Interviewer: What surface does this minibinder cover on its target, the bacterial ribonuclease VapC?

Designer: A mostly helical face, with a hydrophobic patch ringed by charged side chains. All structures and outcomes here are predictions, not measurements.

Interviewer: The target sequence is: MVFVDTSALYALLDRDDAHHQEAAQAFVDLLRRRVRLHTHAYVVVESFALVQRRLGMEAARVLAHDLLGVVRVAPVDEGLHQAALTATLASGRRDVSLVDWTSFLFMRDRKIEKAFAYDAHFWEQGFKPVQENHG

The starting binder, our first template, is: MIEKEIKEIKELKDEQFSGGDNSEAKRMIRALLSLLFLYVKRSGGSEKSKEYLKQIKELMEEVERRQ

The two are predicted to dock like this:
């Protein structure tokens, strides 16, 4: 199982992103290995807002219909929301968002060890990049 | 570059459709093709770009026909 972050979805859609080539290669590799991809509703909202603003509606349609069509999207229930909110406020870190804390807690609850992401906060939390799973 | 990416997707399609349940592979191949279509469309309307868009669309239709 692999968690998919906003940074990976964005890198796939924006050919000019610094991580685009890495993301495109990682996505093909995940397909070849039949790896199950998971995310949650807050990543979807964040990703859609970012893609609409920066890349436009053609890219947003690809996100909605094609990329999110290959990712299992879970709801964020009350318990996860409150735990993530508490963690966000307790950390006091401006650079680690509510969406990030939701993702870290989601991954821990589901015992997902690997993230498809280009956000170093995942590694700080002890999660691993998807390339290590390929070896 | 685009030619190489089209070739790679064709090879992946052939690898993934050779057996078993293809529904997940079909969705992922379509996602790769939709991404490539988006990249080419955003790069402009050159004659070469138009040829690539046609090739990608034909491949999308082929993938849809695989049942």
């Amino acid at each position: 199982m692999v968690f998919v972050d906003t940074s990976a979805l964005y890198a796939l859609l924006d050919r000019d992103d610094a991580h685009h080539q890495e993301a495109a290669q990682a996505f093909v590799d995940l397909l070849r290995r039949r790896v199950r991809l998971h995310t949650h509703a807050y990543v979807v909202v964040e990703s859609f807002a970012l893609v609409q603003r920066r890349l436009g509606m053609e890219a947003a349609r690809v996100l909605a219909h094609d990329l999110l069509g290959v990712v299992r999207v879970a709801p964020v229930d009350e318990g996860l929301h409150q735990a993530a909110l508490t963690a966000t406020l307790a950390s006091g870190r401006r650079d680690v968002s509510l969406v990030d804390w939701t993702s870290f807690l989601f991954m821990r609850d589901r015992k997902i060890e690997k993230a498809f992401a280009y956000d170093a906060h995942f590694w700080e939390q002890g999660f691993k990049p998807v390339q290590e799973n390929h070896g | 570059m685009i030619e190489k990416e089209i070739k790679e997707i064709k090879e992946l399609k052939d690898e993934q459709f050779s057996g078993g349940d293809n529904s997940e592979a079909k969705r992922m191949i379509r996602a790769l093709l939709s991404l490539l279509f988006l990249y080419v469309k955003r790069s402009g309307g050159s004659e070469k770009s138009k040829e690539y868009l046609k090739q990608i669309k034909e491949l999308m239709e082929e993938v849809e026909r695989r049942q």

The first step is L35Y+R42M. Binder L35 touches target L12, L13, V62 and L67, and R42 hydrogen-bonds to target L55's backbone. Is binding enhanced?

Designer: No, it is predicted to be greatly diminished. The pose shifts, with Y35 reaching target A24 and F27, and M42 moving to L13 and H20. The ring may be too bulky, though either edit could be responsible.

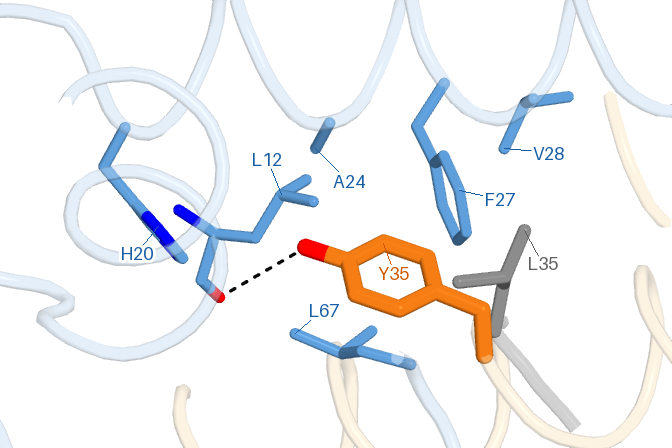
L35Y near target L12, F27 and L67, with the old binder overlaid on the new pose (old side chain gray, new orange, target blue). Throughout, dashed lines are the polar contacts of just the one model drawn; the discussion ignores those that don't recur across predictions.

Interviewer: Binder E15 forms a salt bridge with target R32. What's the likely effect of E15L?

Designer: Likely no real change. Leucine makes no steady contact, so that bridge seems dispensable.

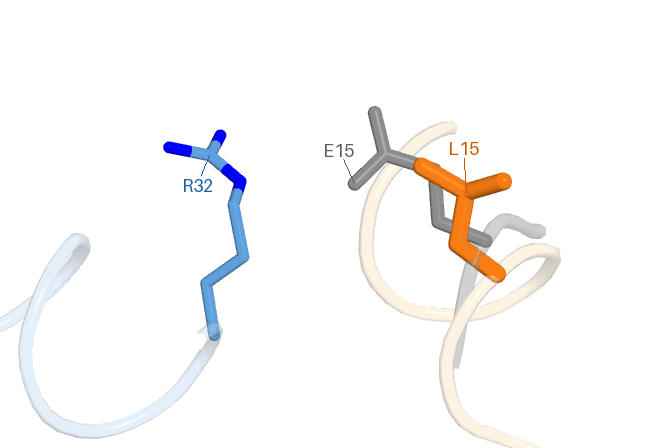
E15L beside target R32.

Interviewer: Binder M1 has no steady contact, L12 rests on target L31 and R32, and L35 sits in the hydrophobic patch. Would M1W+L12Y+L35W bind better or worse than the template?

Designer: Far worse, in the prediction. No reliable placement emerges, so contacts can't explain it. Crowding by the large rings is plausible.

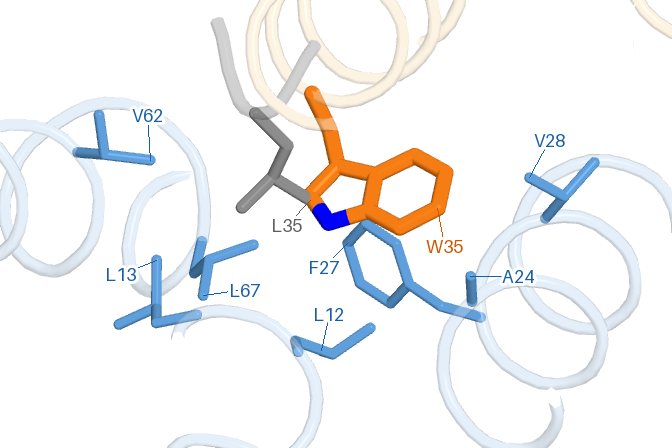
L35W amid target L12, L13, F27 and L67.

Interviewer: Binder S34 hydrogen-bonds to target D66, L38 lies against E58, A59 and V62, and Y39 meets L12, R15 and H20. Would S34L+L38R+Y39E be preferred?

Designer: No, the template is predicted to bind far better. R38 pairs with target E58, but L34 cannot hydrogen-bond to D66, and E39 touches only R15. One new charge pair probably can't repay those losses.

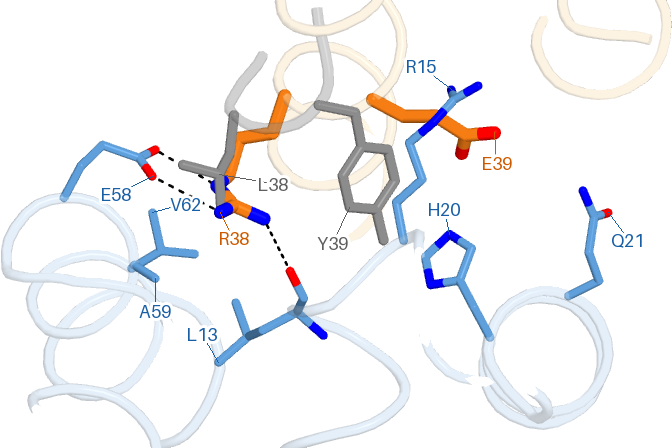
L38R and Y39E near target R15, H20, E58 and V62.

Interviewer: Binder E5 pairs with target R15, L32 touches F27 and V28, and R42 holds L55's backbone. With E5W+L32Y+R42I, should we expect improvement?

Designer: No, expect a steep decline. W5 lies on target H20 and A24, Y32 adds L31, and I42 has no steady partner. Giving up polar bonds for bulk may be the cost.

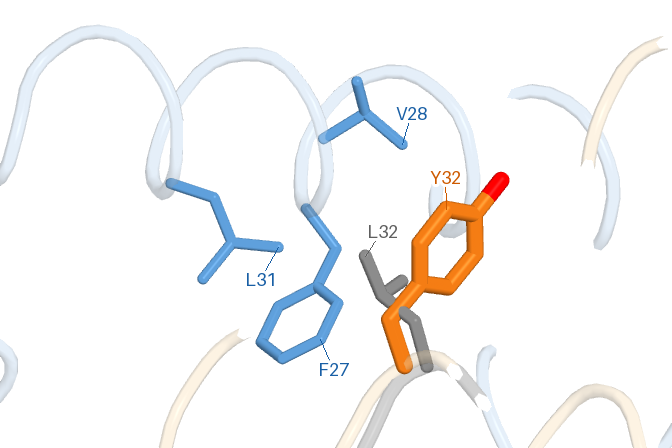
L32Y beside target F27, V28 and L31.

Interviewer: Binder Q16 touches target L31 and hydrogen-bonds to R34 through both side chain and backbone. Does Q16A enhance binding?

Designer: Yes, it is predicted to, and this becomes the template. The backbone bond survives, binder E24 gains a salt bridge with target R34, and binder L32 and L35 add contacts with target L31 and F27. The smaller side chain may let the helices settle better.

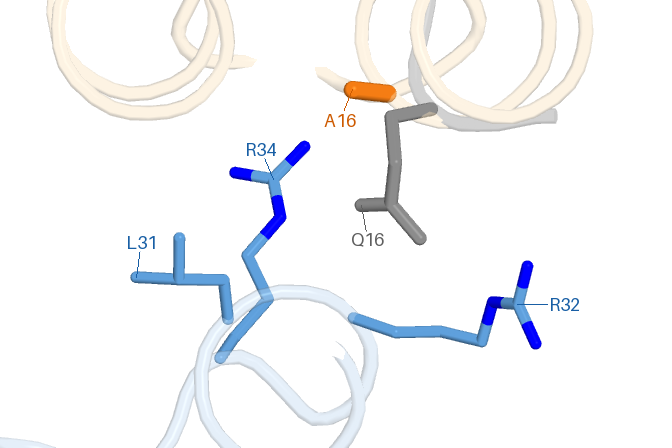
Q16A near target L31, R32 and R34.

Interviewer: Binder D21 grazes target R34, L32 covers F27 and L31, and L38 meets E58, A59 and V62. What's the likely effect of D21E+L32R+L38K?

Designer: Likely a large loss, with no dependable pose. Putting charges against hydrophobic surface is a reasonable suspect.

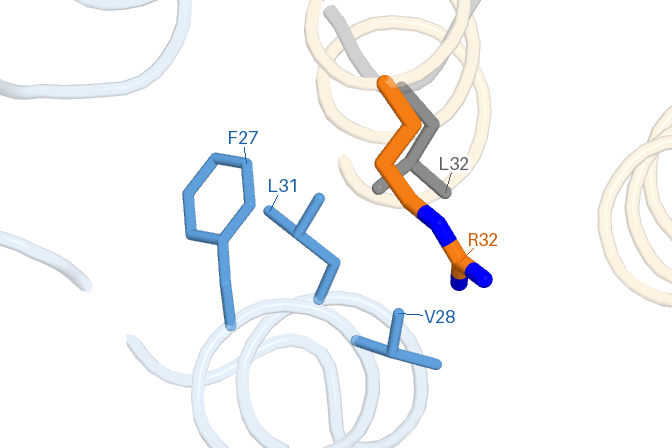
L32R, overlaid on the earlier pose, near target F27, V28 and L31.

Interviewer: Binder E5 pairs with target R15, while S43 has no steady contact. Would E5R+S43G bind better or worse?

Designer: Better, by prediction, so both edits carry forward. R5 lies along target A24 and Q25, hydrogen-bonding to the latter, and G43 brushes R15. Arginine's reach may help, but neither edit is tested alone.

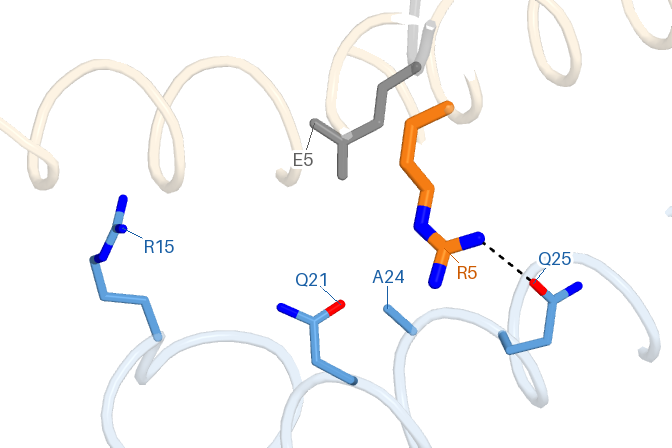
E5R near target R15, Q21, A24 and Q25.

Interviewer: Binder E24 bridges to target R34 and R36, and M28 touches L31. Would E24L+M28I be preferred?

Designer: No, neither it nor the template is predicted to bind better. Both new side chains lean on target R34, perhaps offsetting the lost salt bridges.

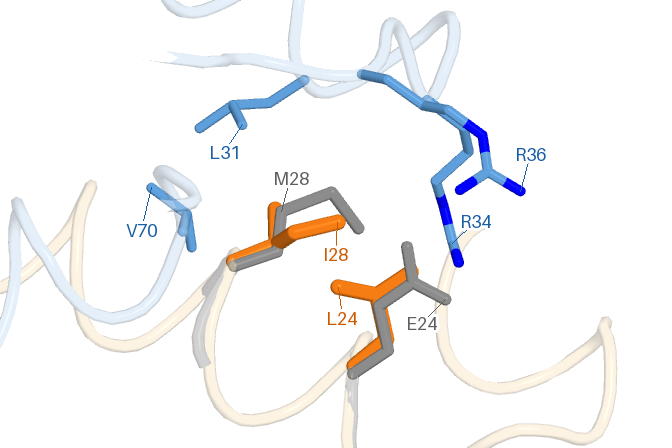
E24L and M28I near target L31, R34 and R36.

Interviewer: Binder E8 skims target Q25, V28 and R32, and L35 now contacts L12, L13, F27 and L67. Should E8P+L35M improve things?

Designer: No, expect a large decline. The pose shifts, P8 has no steady contact, and M35 trades target L13 and L67 for A24. Proline lacks the backbone NH a helix needs, so methionine may not be to blame.

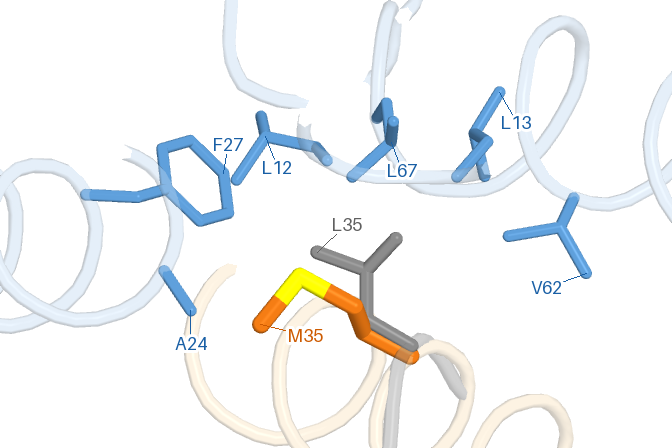
L35M amid target L12, L13, F27 and L67.

Interviewer: Binder R42 bonds to target L55's backbone. Does R42Q enhance binding?

Designer: No, predicted binding is essentially unaltered. Glutamine bonds to the backbone of target L13 and R15 instead, apparently a fair exchange.

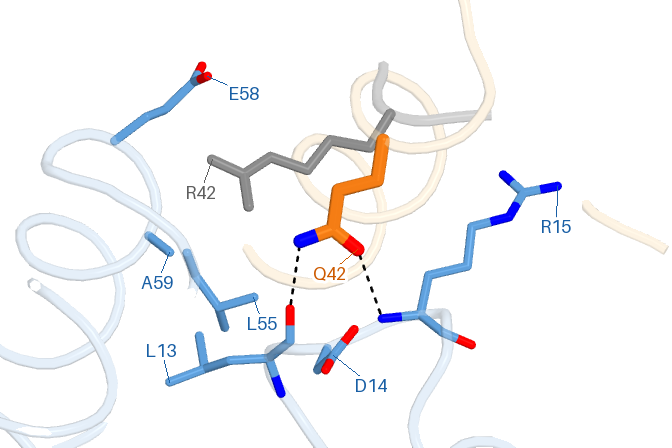
R42Q near target L13, R15 and L55.

Interviewer: Binder L35 lies among target L12, L13, F27 and L67. What's the likely effect of L35A?

Designer: Likely no real change, although alanine only grazes target V62. The contacts don't explain that tolerance. Leucine looks central, yet seems to contribute little that the binder can't do without.

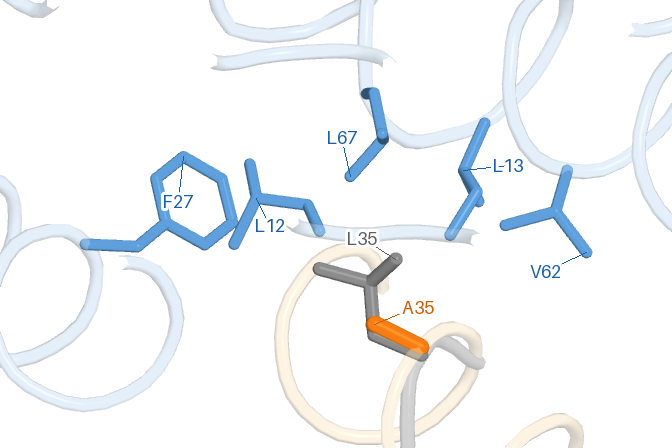
L35A amid target L12, L13, F27, V62 and L67.

Interviewer: Binder L12 rests on target R32, while I29 and K57 have no steady contacts. Would L12V+I29M+K57E bind better or worse?

Designer: Better, by prediction, making it the template. V12 stays on target R32, and M29 and E57 stay clear of the target. Binder E11 gains a bridge to target R32, while binder R5 and E8 bond to target H20 and Q25, respectively. The benefit may be indirect, and no single edit can claim it.

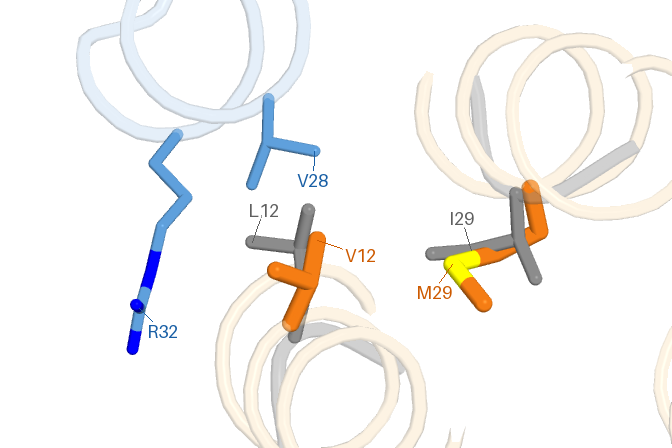
L12V and I29M, with target V28 and R32.

Interviewer: Binder M28 touches target L31 and R34, and S34 touches V62 and bonds to D66. Would M28I+S34K be preferred?

Designer: No, the prediction favors neither. I28 keeps the same partners, and K34 lies against target D66 without a salt bridge. Serine's hydrogen bond seems expendable.

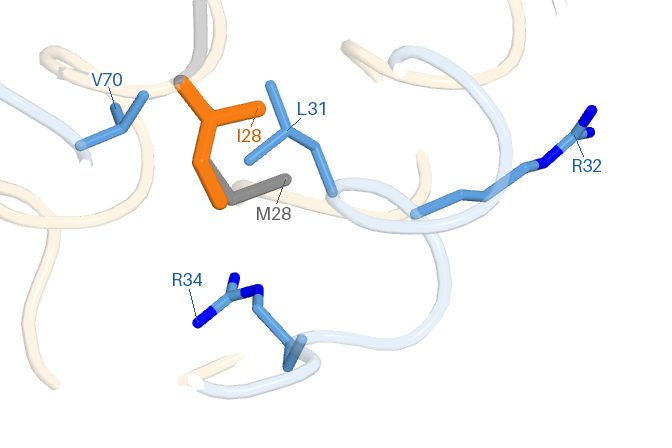
M28I near target L31, R32, R34 and V70.

Interviewer: Binder G19 has no steady contact, and M28 lies on target L31 and R34. Should G19I+M28I improve things?

Designer: No, expect no meaningful change. I19 only brushes target R34, and I28 again stands in for methionine, so little new surface seems to be buried.

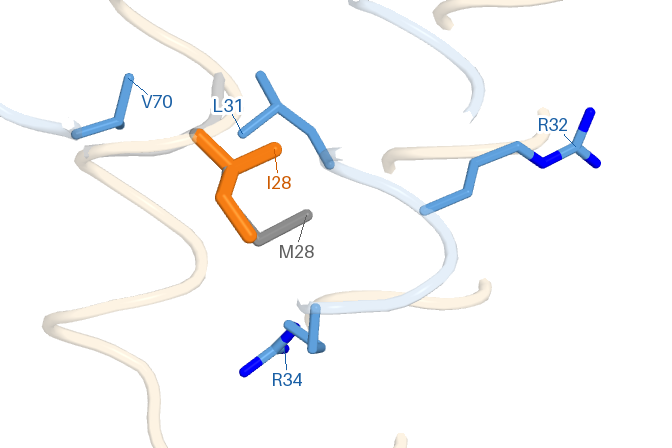
M28I beside target L31 and R34.

Interviewer: Binder L35 still fills the hydrophobic patch, and R42 holds target L55's backbone and now pairs with E58. Does L35A+R42Q enhance binding?

Designer: No, predicted binding is essentially unaltered. A35 skims target V62 and L67, and Q42 again bonds to the backbone of L13 and R15. Binder L38 picks up target L13, possibly compensating.

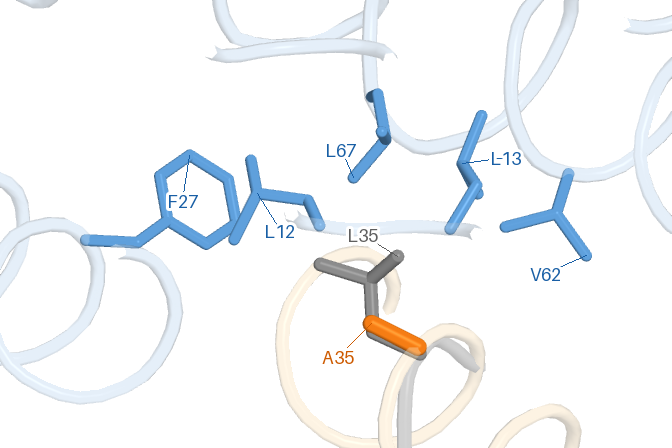
L35A near target L13, V62 and L67.

Interviewer: Which design comes out best?

Designer: The one carrying E5R+L12V+Q16A+I29M+S43G+K57E. It is predicted to bind far better than the start, with a confidently modelled interface: MIEKRIKEIKEVKDEAFSGGDNSEAKRMMRALLSLLFLYVKRGGGSEKSKEYLKQIEELMEEVERRQ

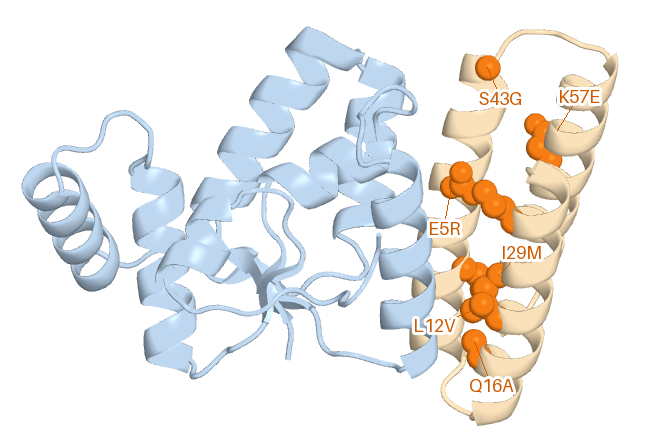
The final complex, target pale blue and binder pale orange, with side chains changed from the start as orange spheres.

Interviewer: So what does this target want?

Designer: The predictions favor moderate hydrophobic side chains on the binder's second helix. M28, A31, L32, L35 and L38 cover the patch around target F27, L31 and L67, out to A59. Position 28 accepts isoleucine, and 35 accepts alanine.

At the rim, they favor polar partners: binder acids at 8, 11 and 24 for target R32 and R34, K41 for target E58, Y39 for target R15 and H20, and arginine or glutamine at 42 for the target's backbone. On the first helix, they favor alanine at 16 and, within combined edits, arginine at 5 and valine at 12.

Avoid aromatic rings at binder 32 and 35, positive charges at 32 and 38, and proline in the first helix. Each appears only alongside other edits, so those warnings remain inferences.